The binder covers a patch of strands and adjoining loops where aromatic side chains lie among charged and polar ones. This surface belongs to a bacterial (S)-ureidoglycine aminohydrolase cupin domain-containing protein.

Target sequence: MEKVKVWKPTEEEIKKAKMWPTWSKEESVFDWYYDEPEQFYVVEGEVEVTLDDGTKVSFGAGNMVWFNASVKCTWNVKKKIFKHYSIG

The design is a 64-residue minibinder that meets the target with two helices.

Starting binder sequence: QTVAEKVRSAREQYYDKQQQYYNAAASGSPRQRRIGIRLIGRNERWFEAKMRELAEEYRRELAQ

The two are predicted to dock like this:
């Protein structure tokens, strides 16, 4: 099963995503473990995520992102992120 | 990585997750509210267990 997906969402996907709760984080590097899958739409920011196998994934403003459950990673927030997210 | 550094890292992840989970628990979506509430509790239990684990690691370091 794939661990992370990044894509350019449709207008309809964006409208749906903007109804989700929001989260923001300033420039920083931190560890994260996904207990549940999470999908989020990035309004602002630039991030590089490193998975525990060393795989690097980058995303930023305008991207939809999905992470599977049981993914351990490190986030490198290069520009303050503002996202709408849905867990589960 | 020292035990102190591991404690700081664990605290940062705990609080960042709680912020996200409390936001979900406050959302208008019944599903997101239920998931948020559940994950708040799971994160608390994880943090408690992690702190016990690190305390044991510290004791082992002192014994060496």
């Amino acid at each position: 099963m794939e661990k992370v997906k990044v894509w350019k969402p449709t207008e309809e996907e964006i409208k749906k995503a903007k109804m989700w709760p929001t989260w923001s984080k300033e420039e920083s590097v931190f560890d994260w473990y996904y207990d549940e899958p999470e999908q989020f739409y990035v309004v602002e920011g630039e991030v590089e995520v490193t998975l525990d196998d060393g795989t690097k994934v980058s995303f930023g403003a305008g991207n939809m992102v999905w992470f599977n459950a049981s993914v351990k990673c490190t986030w490198n927030v290069k520009k303050k992120i503002f996202k709408h997210y849905s867990i589960g | 990585q020292t035990v102190a550094e591991k404690v700081r890292s664990a605290r940062e992840q705990y609080y960042d997750k709680q912020q996200q989970y409390y936001n979900a628990a406050a959302s208008g979506s019944p599903r997101q509210r239920r998931i948020g509430i559940r994950l708040i509790g799971r994160n608390e239990r994880w943090f408690e267990a992690k702190m016990r684990e690190l305390a044991e690691e510290y004791r082992r370091e002192l014994a060496q």

All structures and outcomes described here come from computation, and none from experiment. Each step makes a substitution in the baseline, the best binder design up to that point.

What does asparagine in place of Gln32 do in the binder's second helix?

Result: The variant ranks far worse and is set aside. Glutamine rests against the target's Ser86 and hydrogen-bonds to the backbone of its Ile87. Asparagine, one carbon shorter, keeps that bond but trades the packing for a hydrogen bond to Ser86. Reach may matter here, though the contacts hardly explain so large a drop.

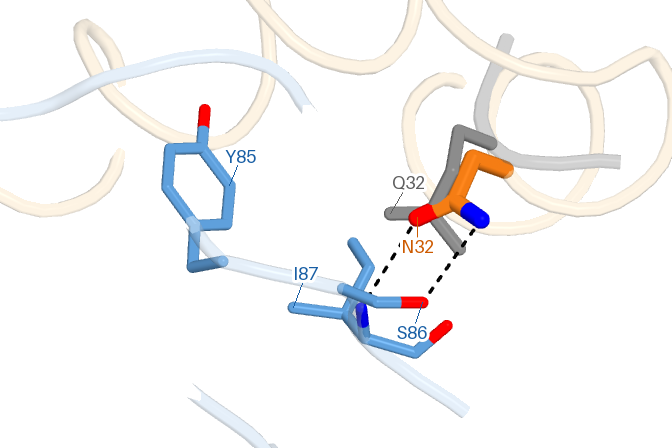
Asparagine (orange) in place of Gln32 (gray), with the target's Tyr85, Ser86 and Ile87 in blue. These views use one predicted model apiece and draw its polar contacts as dashes; a bond that most other predictions lack is treated as absent in the text.

How does the binder fare with leucine in place of Arg38, on the same helix?

Result: Computed binding is about the same, and the baseline stands. Arginine forms a salt bridge with Glu36 in a target loop, whereas leucine makes no lasting contact. The bridge seems to add little, as is common for charge pairs exposed to water.

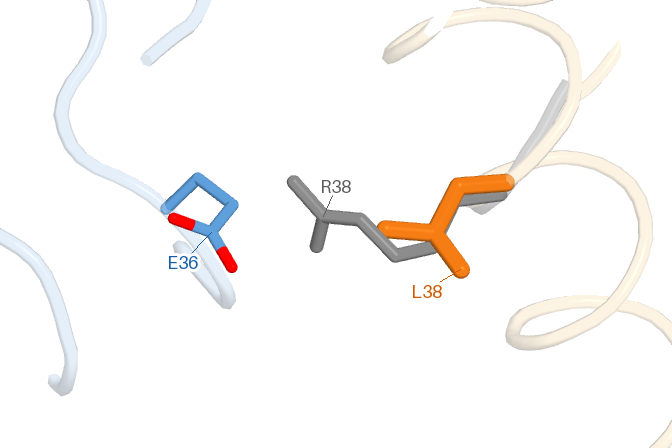
Leucine in place of Arg38, with the target's Glu36.

What follows from methionine in place of the binder's Gln32?

Result: The substitution is predicted to be tolerated, without a gain, so glutamine stays. Methionine gives up the backbone bond to the target's Ile87 but lies against its Ser86 and Pro21. Elsewhere, binder Gln13 stops packing against target Trp32. Packing by a long side chain can apparently make up for the missing bond.

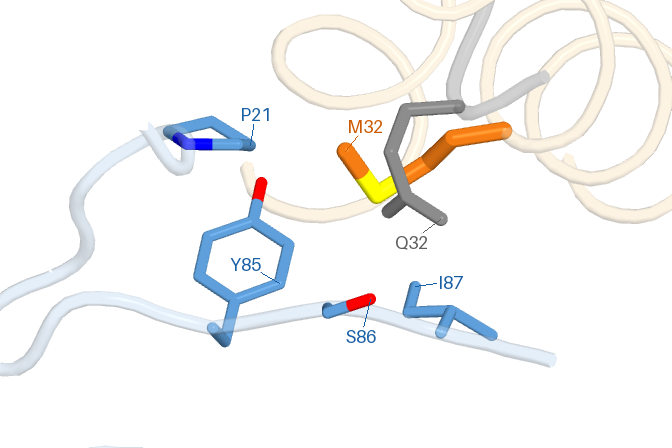
Methionine in place of Gln32, with the target's Pro21, Ser86 and Ile87.

Does leucine in place of Asn23, on the binder's first helix, change the ranking?

Result: The ranking hardly moves, and the substitution is not kept. Asparagine hydrogen-bonds to the backbone of target Thr22, while leucine only grazes that residue and the target's Pro21 and Tyr85. This bond appears dispensable.

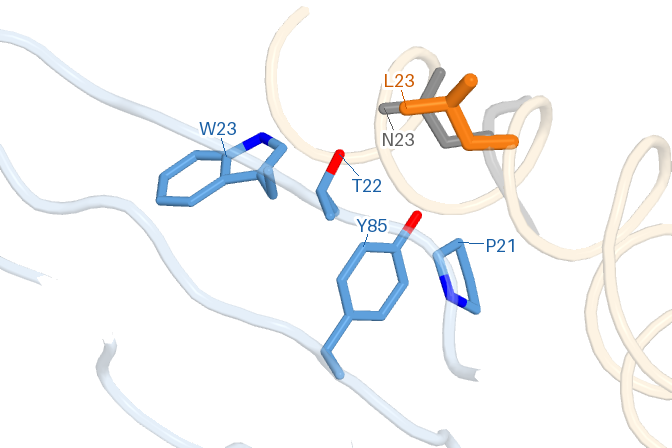
Leucine in place of Asn23, with the target's Pro21, Thr22 and Tyr85.

What is the effect of methionine in place of Gln13, also on the first helix?

Result: The variant is predicted to bind about as well, leaving the baseline unchanged. Glutamine leans on target Trp32 and hydrogen-bonds to the backbone of target Tyr33. Methionine loses the bond but lies along both Asp31 and Trp32 of that strand, which may compensate.

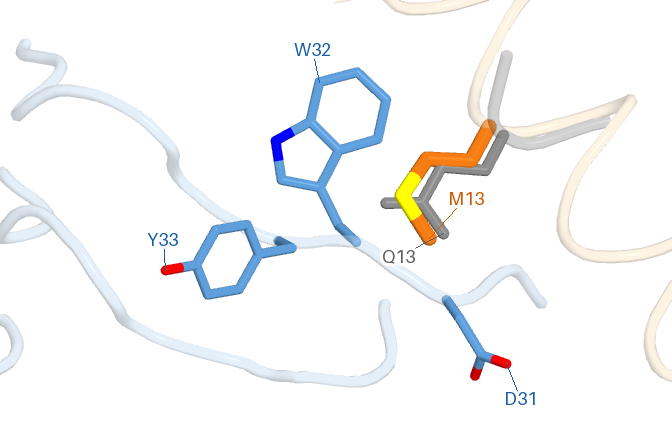
Methionine in place of Gln13, with the target's Asp31, Trp32 and Tyr33.

What happens with isoleucine in place of Gln20 in the first helix?

Result: This design is predicted to bind far better and becomes the baseline. Glutamine sits against the target's Trp23 and Tyr85 and hydrogen-bonds to its Glu38 and Lys83. Isoleucine drops those side-chain bonds, keeps the aromatic contacts and the bond from its own backbone to Tyr85, and also reaches target Trp32. Nearby, binder Gln13 gains a bond to the backbone of target Asp31, and binder Asn23 loses its bond to target Thr22. The aromatic rings probably favor a compact hydrophobic partner over an amide, which is costly to strip of water.

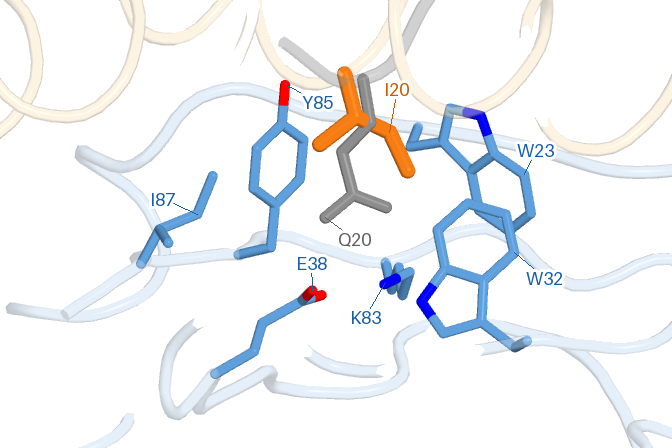
Isoleucine in place of Gln20, with the target's Trp23, Trp32, Glu38, Lys83 and Tyr85.

How does histidine in place of Arg42, on the second helix, compare?

Result: The two are about level by the score, and arginine is retained. In this baseline, arginine both touches target Asp35 and forms a salt bridge with it. Histidine stays against that loop residue and offers a hydrogen bond, which seems to serve equally well.

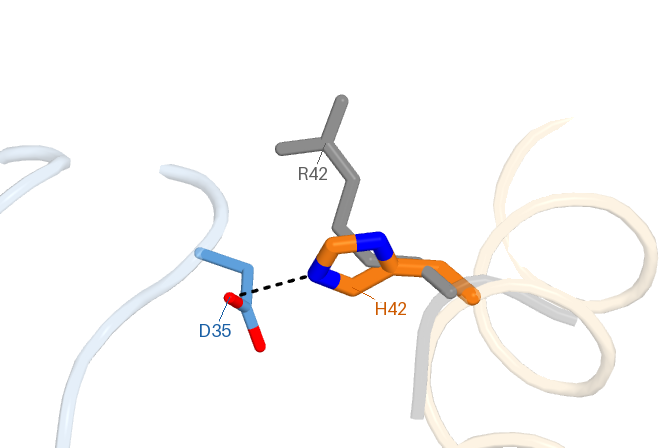
Histidine in place of Arg42, with the target's Asp35.

What comes of asparagine in place of Asp16 on the first helix?

Result: Computed binding goes up, and the substitution joins Ile20 in the baseline. Aspartate lies against the target's Trp23, Lys25 and Trp32, forming a salt bridge with the lysine. Asparagine hydrogen-bonds to Lys25 instead and settles against both tryptophans and target Phe30. A neutral amide plausibly suits these aromatic surroundings better than a charge does. Neighboring contacts shift too: binder Asn23 and Ala24 gain bonds to target Thr22 and Tyr85, respectively, while binder Gln19 no longer packs against target Trp23.

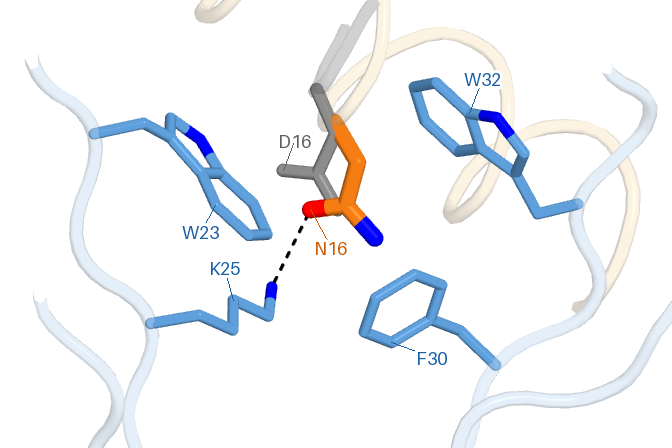
Asparagine in place of Asp16, with the target's Trp23, Lys25, Phe30 and Trp32.

Where does valine in place of Leu39, on the second helix, rank?

Result: It ranks worse, so leucine stays. Leucine spans the target's Glu36 and Ile87, but the shorter valine reaches only Glu36. Losing hydrophobic contact with Ile87 is the likely cost, although other contacts also move, with binder Arg42 switching its salt bridge from target Asp35 to Glu36.

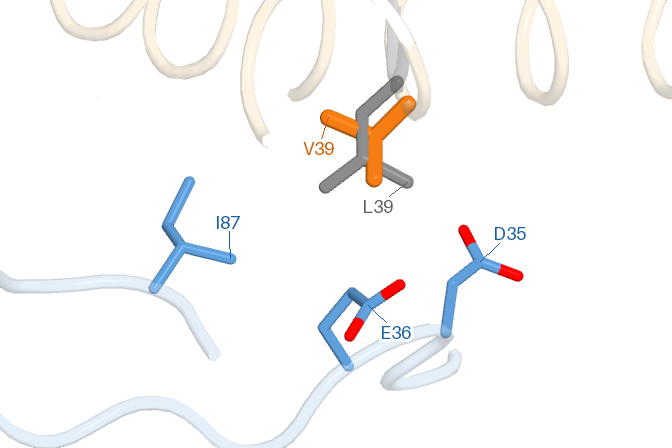
Valine in place of Leu39, with the target's Asp35, Glu36 and Ile87.

With Asn16 now in the binder, what does histidine in place of Arg42 do?

Result: Computed binding again holds steady, and so does the baseline. As before, a hydrogen bond replaces the salt bridge to target Asp35 while the packing persists.

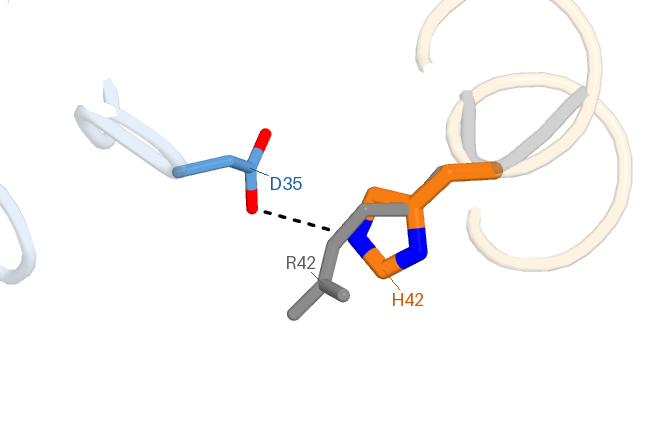
Histidine in place of Arg42, beside the target's Asp35.

And what about methionine in place of the binder's Arg42?

Result: It ranks about the same and is not adopted. Methionine rests against target Asp35 with neither a salt bridge nor a hydrogen bond, suggesting that this position does not need a polar interaction.

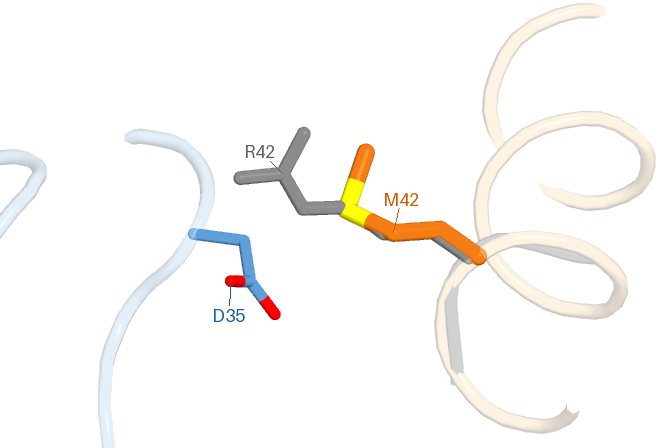
Methionine in place of Arg42, with the target's Asp35.

How does methionine in place of Gln13 fare in the current baseline?

Result: Once more it is predicted to be tolerated, with no advantage, and glutamine remains. Both side chains lie along the target's Asp31 and Trp32, but only glutamine bonds to the backbone of its Tyr33. Binder Gln32 meanwhile picks up a hydrogen bond to target Ser86. Preserving the packing seems to be enough.

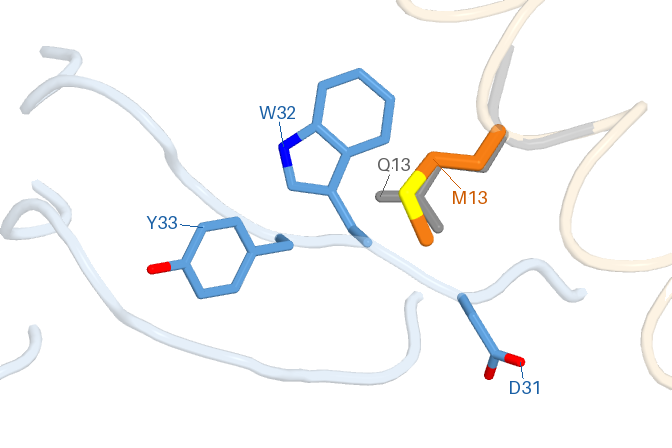
Methionine in place of Gln13, beside the target's Asp31, Trp32 and Tyr33.

What does leucine in place of the same Gln13 do?

Result: The variant is inferior by the score and is dropped. Leucine keeps contact with target Trp32 but loses both the Asp31 packing and the Tyr33 bond on that strand. Binder Asn16 also comes away from target Trp23, though binder Tyr21 gains a bond to target Asp35. Since methionine manages without the Tyr33 bond, leucine's shorter, branched shape is the likelier problem.

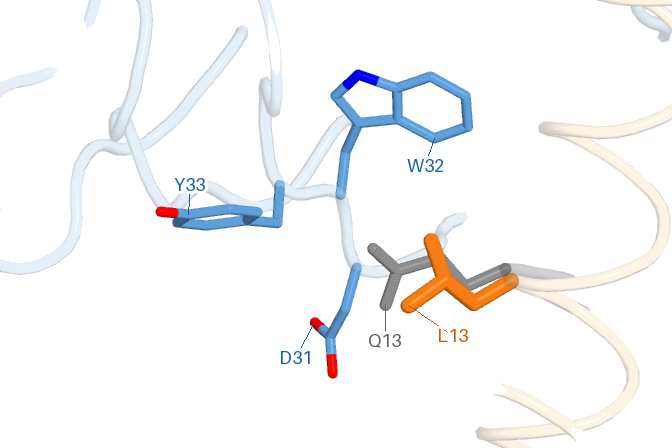
Leucine in place of Gln13, with the target's Asp31, Trp32 and Tyr33.

What is the outcome of serine in place of Gln32 on the second helix?

Result: Computed binding goes down, and the baseline keeps glutamine. Serine merely brushes target Pro21, losing the packing against target Ser86 and the backbone bond to target Ile87. This fits a need for length, which glutamine and methionine both meet, but leaves unexplained why asparagine costs more than serine.

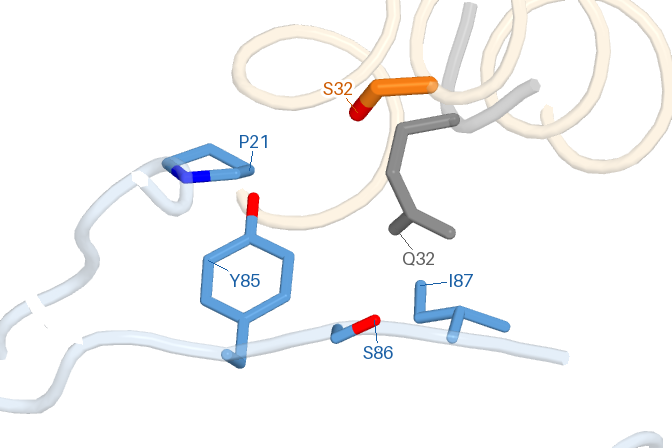
Serine in place of Gln32, with the target's Pro21, Ser86 and Ile87.

Does asparagine in place of Ser9, early in the first helix, make a difference?

Result: Predicted binding is essentially unchanged, and serine is kept. Its hydrogen bond to target Asp31 gives way to a glancing contact, so that bond probably contributes little.

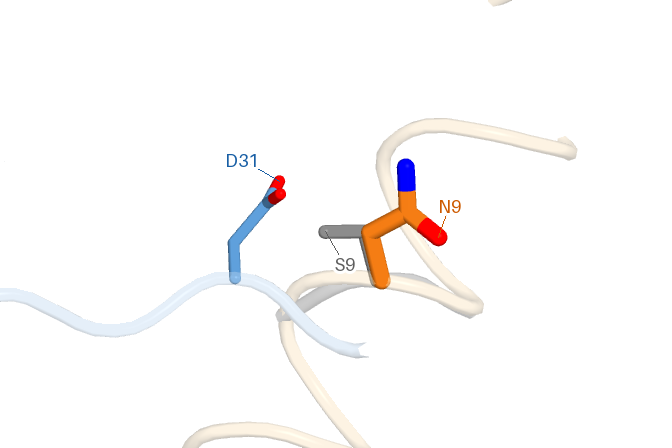
Asparagine in place of Ser9, with the target's Asp31.

How does the binder respond to phenylalanine in place of Ile20?

Result: It is predicted to bind far worse, so isoleucine stays. Phenylalanine retains the contacts with the target's Trp23, Trp32 and Tyr85 and extends to its Glu38 and Ile87. However, binder Asn16 loses its packing against Trp23, and binder Gln19 its hydrogen bond to the same residue. The large ring may crowd the site and disturb its neighbors, even as it touches more of the target.

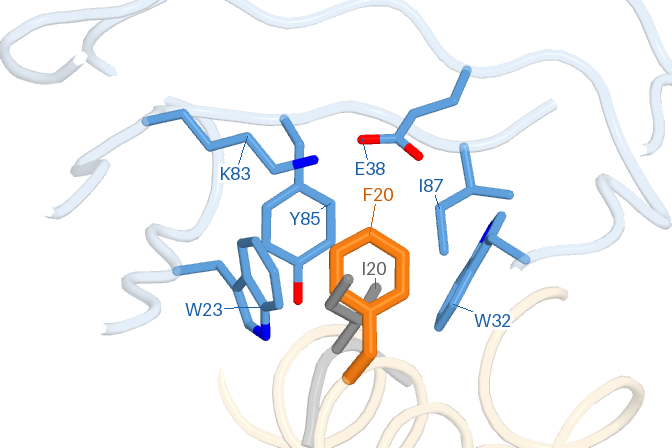
Phenylalanine in place of Ile20, with the target's Trp23, Trp32, Glu38, Tyr85 and Ile87.

What about threonine in place of the binder's Ile20?

Result: This variant ranks worse and is not carried forward. Threonine branches like isoleucine but is smaller and polar. It keeps the contacts with target Tyr85 and hydrogen-bonds to target Trp23, yet packs against neither that ring nor target Trp32. Binder Asn16 also loses its packing against Trp23, while binder Gln19 gains such a contact. As with glutamine, polar bonding seems a poor exchange for a snug hydrophobic fit.

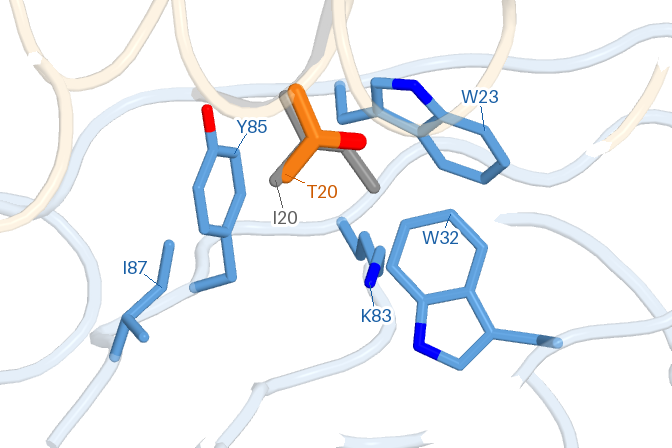
Threonine in place of Ile20, with the target's Trp23, Trp32 and Tyr85.

What happens with asparagine in place of Arg31 on the second helix?

Result: The design ranks alongside the baseline, which stays as it is. Arginine hydrogen-bonds to the backbone of target Ile87, whereas asparagine finds no stable partner on the target. That bond appears to be optional.

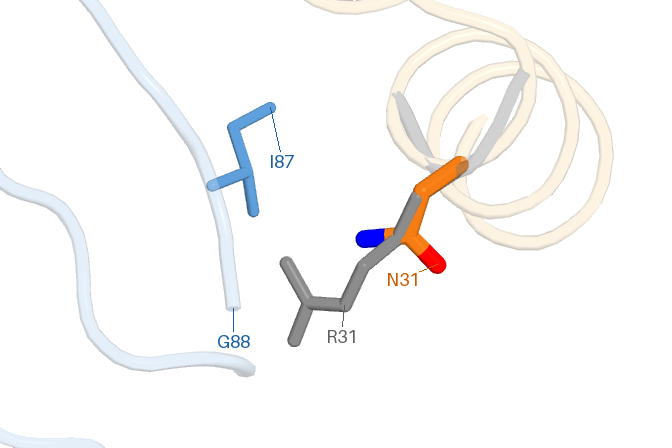
Asparagine in place of Arg31, with the target's Ile87 and Gly88.

How does tyrosine in place of Asn16, on the first helix, fare?

Result: The substitution is predicted to be severely damaging, and asparagine is retained. Tyrosine still hydrogen-bonds to target Lys25 and meets the target's Phe30 and Trp32, but now presses against Lys25 and leaves target Trp23. Binder Gln13 loses its packing against target Asp31, while binder Tyr21 gains a bond to target Asp35. The ring is probably too bulky for a space that accommodates aspartate or asparagine.

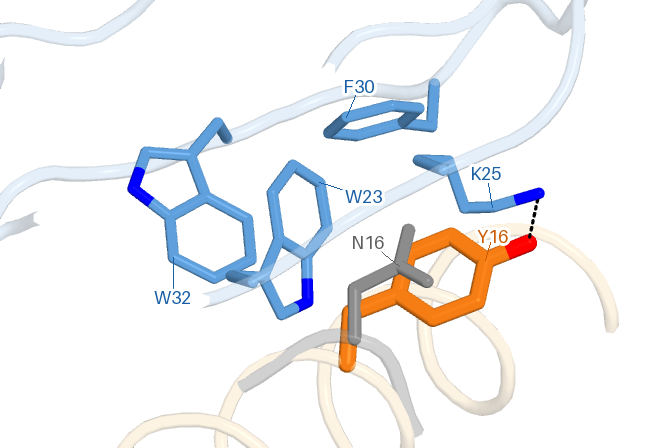
Tyrosine in place of Asn16, with the target's Trp23, Lys25, Phe30 and Trp32.

The best design overall carries isoleucine in place of Gln20 and asparagine in place of Asp16. It ranks far better than the starting binder, and its interface is predicted with confidence.

Final binder sequence: QTVAEKVRSAREQYYNKQQIYYNAAASGSPRQRRIGIRLIGRNERWFEAKMRELAEEYRRELAQ

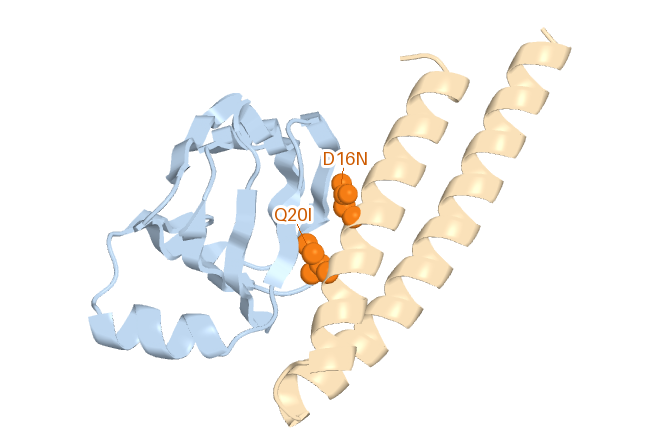
The whole final complex, with the target in pale blue, the binder in pale orange and the binder's Asn16 and Ile20 side chains as orange spheres.

The predictions favor a binder whose first helix fits closely against the target's Trp23, Phe30, Trp32 and Tyr85. Binder position 20 does best with a medium-sized hydrophobic side chain, isoleucine, and position 16 with a small neutral amide that can still bond to target Lys25. At binder position 13, the long, unbranched glutamine and methionine serve about equally well. On the second helix, the predictions favor enough reach to pack against the target's Ser86 and Ile87, supplied by glutamine or methionine at position 32 and leucine at position 39.

The polar contacts of binder positions 9, 23, 31, 38 and 42 can each be given up with little predicted effect, though that may not hold for several at once. The choices to avoid, by these predictions, are bulky aromatic rings at 16 or 20, a negative charge at 16, polar side chains at 20, leucine at 13, and shortened side chains at 32 or 39.